Designing a minibinder for a dUTPase-like protein from Paenibacillus

The target was a dUTPase-like domain-containing protein from Paenibacillus, and the sequence used may represent just one domain of it.

Target sequence: MSVFRLEAAPYTKVDSRYIESVDLTVSNIGAEPYEMLIHGYKPEGVFHVGLIHVPVGAVMSIPGLMTQYSSFGLLLVTNYHTFHTTGITAHVKNHGAVVAVFTQEDFTRMH

The starting design, a helical minibinder of 72 residues, was: MKKLKKVLSKKFPPEQAETIYNFLSGIAKNDDDEEIIEEAFRIFNRARGAFTKKELAEILEETIKEVREERQ

The site was a largely nonpolar strand surface, including target Leu37, Val49, Leu51 and Val77, bordered by loop residues Met1, Asn79, Tyr80 and His111. The binder faced it with its second and third helices. All structures and binding effects described here were computed, not measured.

In round 1, E39A+A40L+F44L was predicted to reduce affinity greatly relative to the starting design. Binder Glu39 had hydrogen-bonded to target His111, Ala40 had rested against target Met1, and Phe44 had grazed the strands. None of their replacements kept a steady contact, and the binder's hydrogen bonds from Phe23 and Asn30 to target Asn79 also vanished, suggesting a broader shift in the fit.

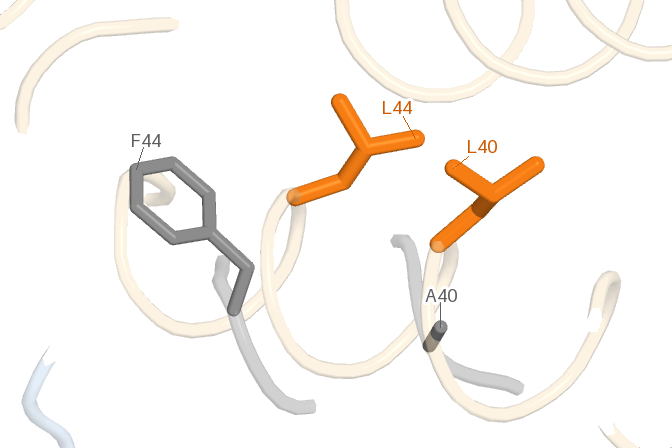
F44L and A40L, with the old binder laid onto the new pose and no target residue near enough to draw; close-ups show old side chains gray, new ones orange and target residues blue. Dashes in these pictures mark polar contacts in a single prediction; a bond that most other predictions lack is treated as absent in the text.

In round 2, F23I+N30L+I43L made predicted binding much weaker, and the binder could not be placed reliably. Its Phe23, in the second helix, had lain against target Glu35, Leu37, Leu51, Val77, Thr78 and Asn79. Isoleucine is nonpolar but probably cannot cover the area of a flat ring, and leucine could not supply Asn30's side-chain hydrogen bond.

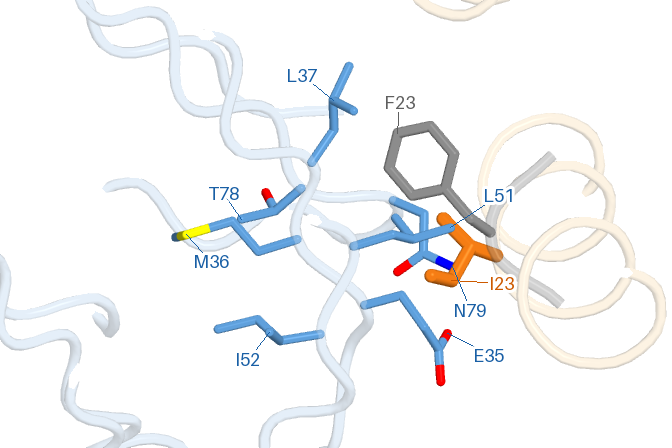
F23I laid onto the earlier pose, near target Leu37, Leu51 and Asn79.

In round 3, the binder bearing F23M+R48E fell far short of the starting design in predicted binding, with no dependable placement. Flexible methionine replaced the rigid ring, while a shorter, acidic side chain replaced the arginine that had leaned on target Val49. Either could have cost nonpolar contact.

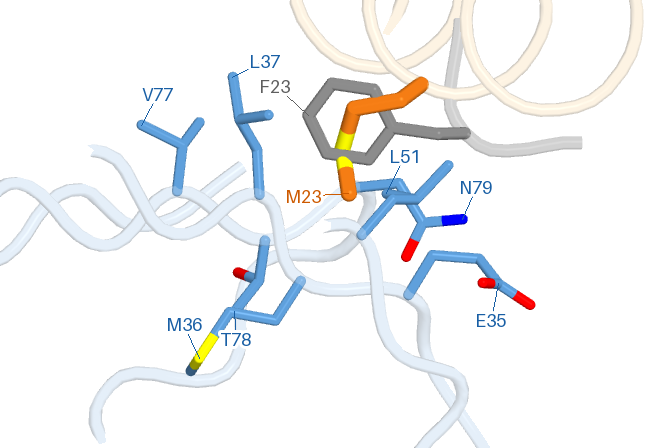
F23M among target Leu37, Leu51 and Val77.

In round 4, the F23E+F44L+A47S variant was expected to bind far worse, and its position was uncertain. Glutamate would bring a negative charge to a mostly nonpolar patch beside target Glu35. Serine also added polarity where binder Ala47 had met target Leu37, His39 and Val49.

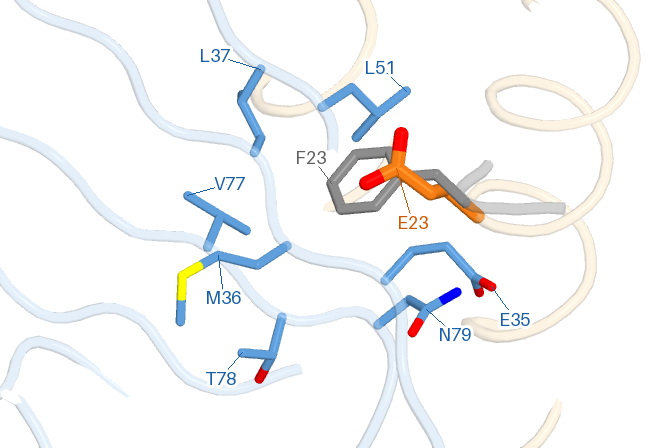
F23E laid onto the earlier pose, near target Glu35, Leu37 and Val77.

In round 5, the F23M+I27D+E39N variant's modelled grip was much looser than the starting design's, with no trustworthy arrangement. Besides removing the ring, it put a charge where binder Ile27 had touched target Met1 and Asn79, and shortened the side chain that had reached target His111.

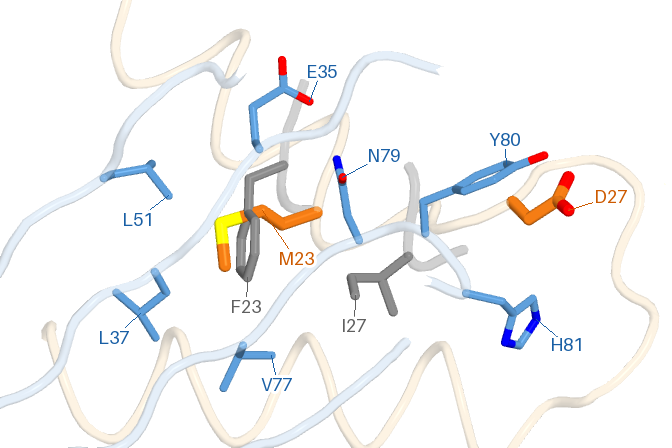
F23M and I27D laid onto the earlier pose, near target Leu37, Val77 and Asn79.

Round 6 modified the binder through I20A+R48Y, and predicted affinity rose. In the third helix, Arg48 had touched only target Val49, whereas Tyr48 spread across Leu37, Val49 and Leu51 and hydrogen-bonded to the Leu51 backbone. Binder Ala20 retained little of isoleucine's contact with that leucine. The tyrosine's broad ring and hydroxyl were the likelier source of the gain, although the smaller alanine may have made room. Both edits were carried forward into the best design so far.

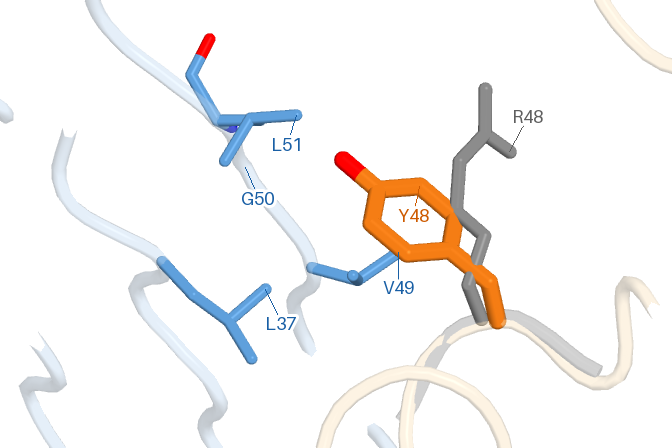
R48Y beside target Leu37, Val49, Gly50 and Leu51.

In round 7, F44I+A47L was predicted to reduce affinity compared with the best design so far. Binder Ile44 settled against target Leu37, and Leu47 reached beyond alanine's partners to target Val46 and Val49. However, the binder lost its hydrogen bonds from Phe23 and Asn30 to target Asn79, and its Ala40 left target Met1. Extra bulk at one end may have displaced the other.

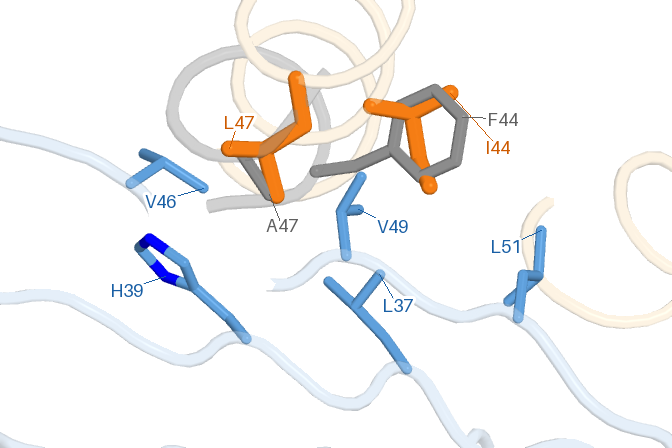
A47L and F44I near target Leu37, His39, Val46 and Val49.

In round 8, D31Y+A40F made computed binding weaker. Asp31, in the loop between the binder's contacting helices, had hydrogen-bonded to the target's Met1 backbone. Tyr31 instead engaged target Ser2, Thr78, Asn79 and His81, while Phe40 met target Val3 in place of Met1. Binder Ile36 lost Met1 too, so the new contacts apparently did not repay the loss of the old fit around the target's N-terminus.

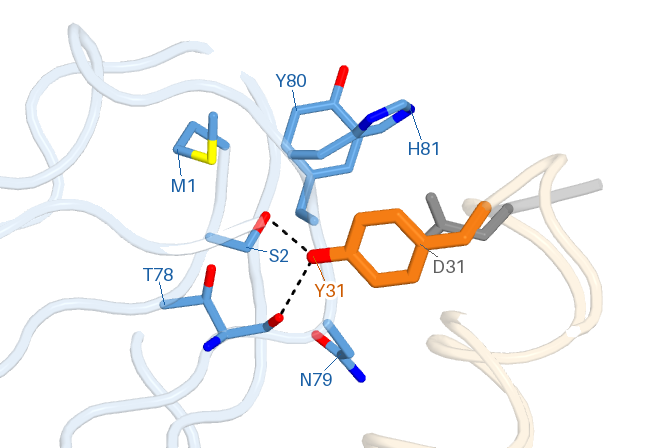
D31Y near target Met1, Ser2, Thr78, Asn79 and His81.

In round 9, the binder bearing N30M+D31W was predicted to underperform the best design so far. Its Met30 stayed against target Tyr80 but gave up asparagine's hydrogen bond to the Asn79 backbone. Trp31 made its own bond to that backbone and touched target Met1 and His81, while losing the bond to Met1. A large ring may have suited this loop less than a small polar group.

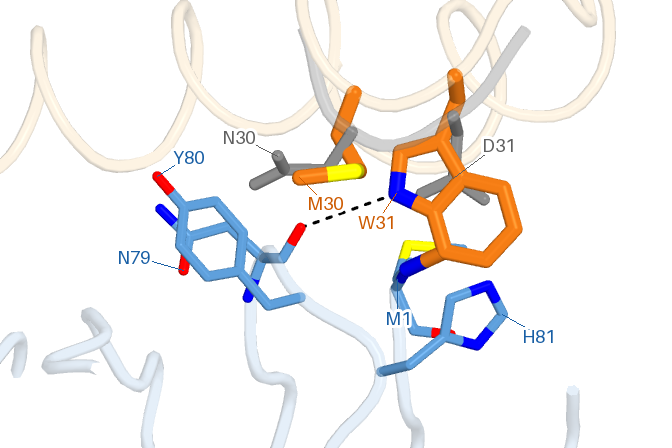
D31W and N30M beside target Met1, Asn79, Tyr80 and His81.

In round 10, the F23V+R46K variant was expected to bind far worse and had no reliable placement. Binder Arg46 had only brushed target His39, and lysine preserved its charge. The likelier cause was therefore valine, which is too small to span the surface that Phe23 had covered.

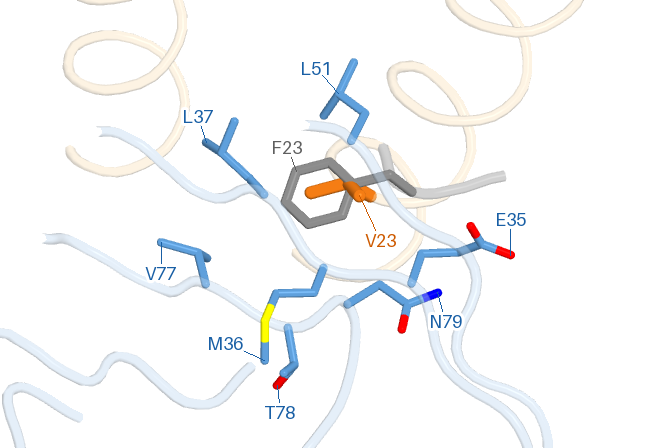
F23V among target Leu37, Leu51, Val77 and Asn79.

In round 11, the V7I+N30Q variant's modelled grip was about as tight as before, and the edits were not kept. Binder position 7, in the first helix, had no steady target contact with either residue. Gln30 still touched target Tyr80 but lost the hydrogen bond to Asn79, suggesting that this bond alone was dispensable.

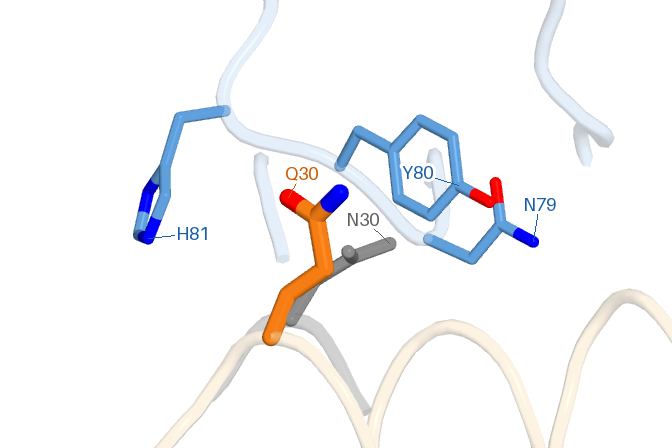
N30Q beside target Asn79, Tyr80 and His81.

Round 12 introduced F23N+D31I+Y48K, and predicted affinity fell steeply, leaving the binder's position unresolved. The edits removed both rings that had covered target Leu37 and Leu51, along with the side chain that had bonded to the target's Met1 backbone. Their separate costs could not be distinguished.

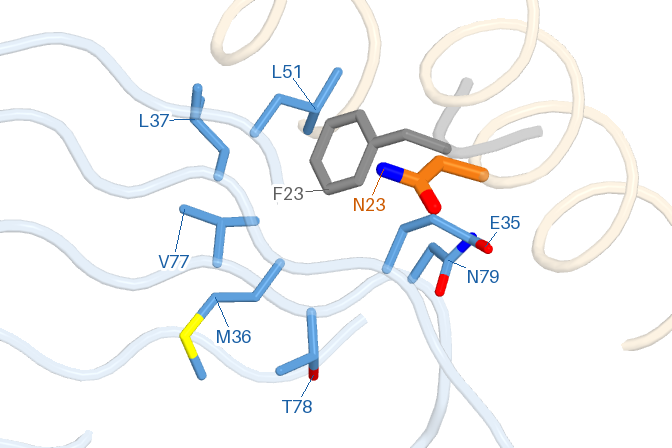
F23N laid onto the earlier pose, near target Leu37, Leu51 and Val77.

In round 13, T19R+I43L+K53P was predicted to enhance affinity. Binder Arg19 touched target Leu51, as threonine had. Leu43 kept isoleucine's light contact with target Leu37, Leu75 and Val77 and also grazed Val3. Position 53, in the binder's fourth helix, made no steady contact before or after. These small differences did not explain the gain, but all three edits were carried forward into the new best design so far.

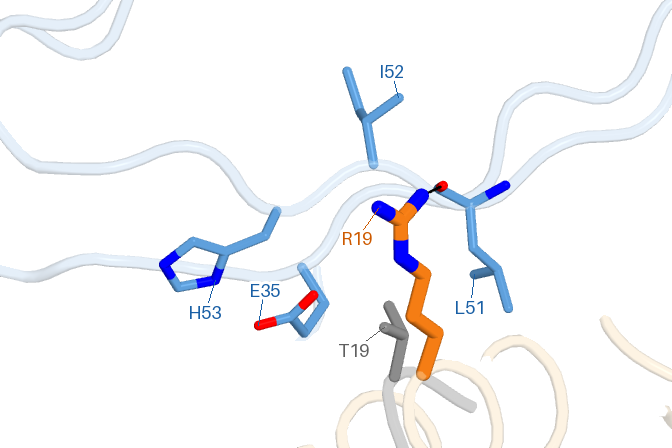
T19R near target Glu35, Leu51, Ile52 and His53.

In round 14, R19E+F23N made predicted binding much weaker than in that design, with no credible placement. Asparagine again put a small polar group on the target's nonpolar strands. Glutamate reversed the charge at binder position 19, near target Glu35, and may have added repulsion.

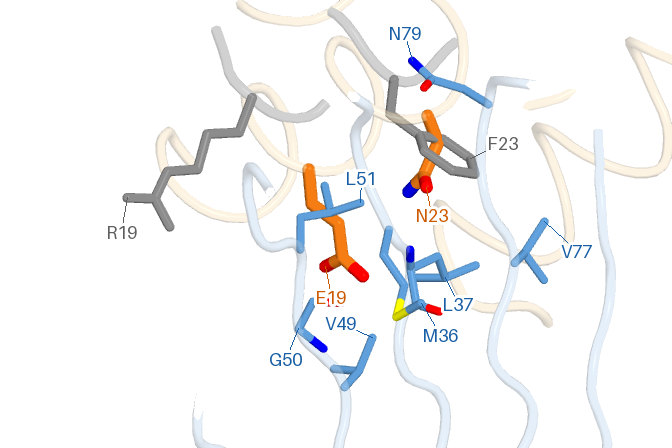
F23N and R19E laid onto the earlier pose, near target Leu37, Leu51 and Val77.

In round 15, the binder bearing F23K+I36T+A47H fell far below the best design so far in computed binding and could not be positioned with confidence. Lysine risked burying a charge where the ring had been. Threonine offered target Met1 less nonpolar surface than isoleucine had, and histidine may have crowded target Leu37 and His39.

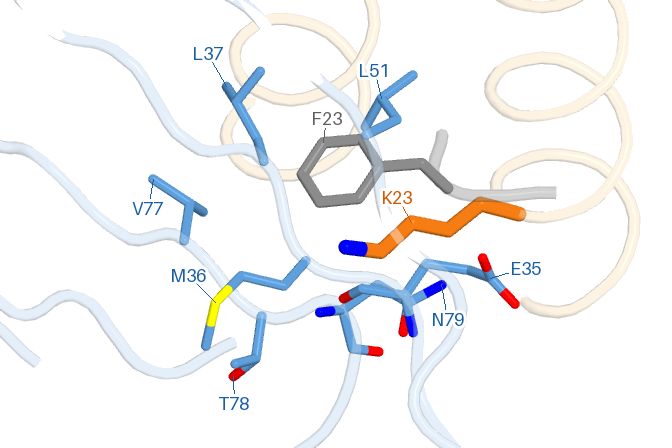
F23K laid onto the earlier pose, near target Glu35, Leu37 and Leu51.

In round 16, the F23S+I36V+E39Y variant was expected to bind far worse, and its placement was doubtful. Serine would leave most of the ring's space empty. Valine and tyrosine also altered the binder side chains that had met target Met1 and His111.

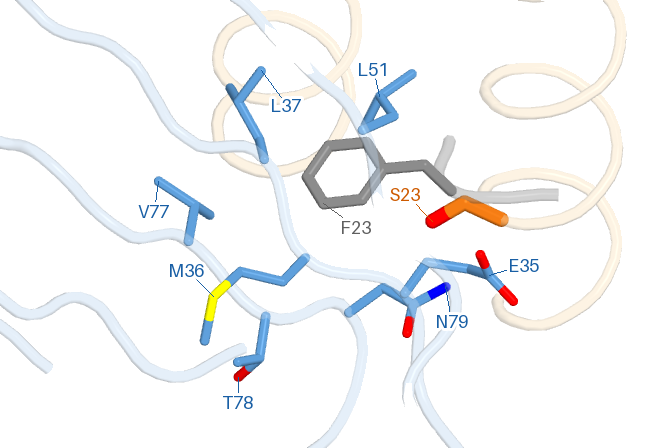
F23S laid onto the earlier pose, near target Leu37, Leu51 and Val77.

In round 17, the D31N+R71K variant's modelled grip was neither clearly tighter nor looser, and the edits were not kept. Binder Asn31 preserved the hydrogen bond to the target's Met1 backbone, suggesting that a negative charge was unnecessary there. Position 71 stayed out of steady contact, and binder Tyr48 regained a bond to the target's Leu51 backbone without evident benefit.

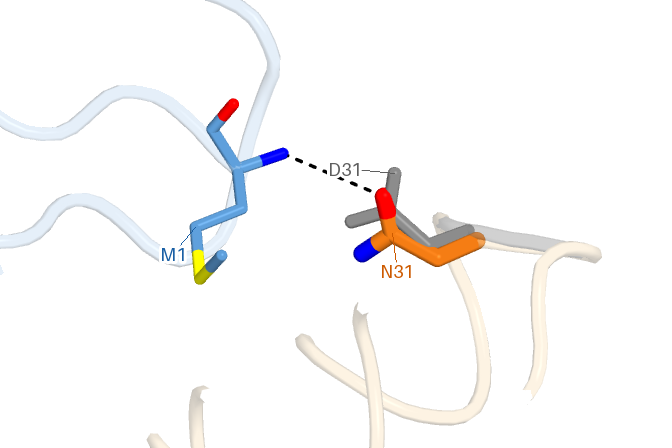
D31N beside target Met1.

The best design overall came from round 13 and carried T19R+I20A+I43L+R48Y+K53P. It was predicted to bind better than the starting design, with a confidently modelled interface.

Final sequence: MKKLKKVLSKKFPPEQAERAYNFLSGIAKNDDDEEIIEEAFRLFNRAYGAFTPKELAEILEETIKEVREERQ

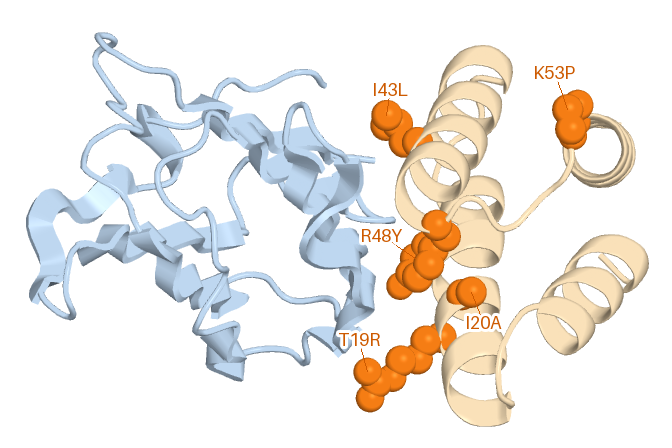
The final complex, with the target pale blue, the binder pale orange and side chains differing from the start as orange spheres.

For this target, the predictions favored aromatic rings on the nonpolar strands. Binder Phe23 was central, covering target Leu37, Leu51, Val77 and their neighbors. Every variant lacking it fared far worse, whether the substitute was nonpolar, polar or charged, although each carried other edits too. Tyrosine at binder position 48 extended that cover across target Leu37, Val49 and Leu51, and its ring contacts were more consistent than its hydrogen bond. Arg19 and Leu43 belonged to the favored combination, without proven individual benefit.

Around the target's loops, the predictions favored binder Ile27, Ile36 and Ala40 against Met1, and Glu39 hydrogen-bonding to His111. Binder Asn22 and Phe23 reached target Asn79 through backbone hydrogen bonds. Position 30 accepted asparagine or glutamine against target Tyr80, and position 31 accepted aspartate or asparagine for bonding to the target's Met1 backbone. The changes to avoid were replacement of Phe23 and added bulk at binder positions 31, 40 and 47, which appeared only in combinations predicted to bind worse, even when it brought new contacts.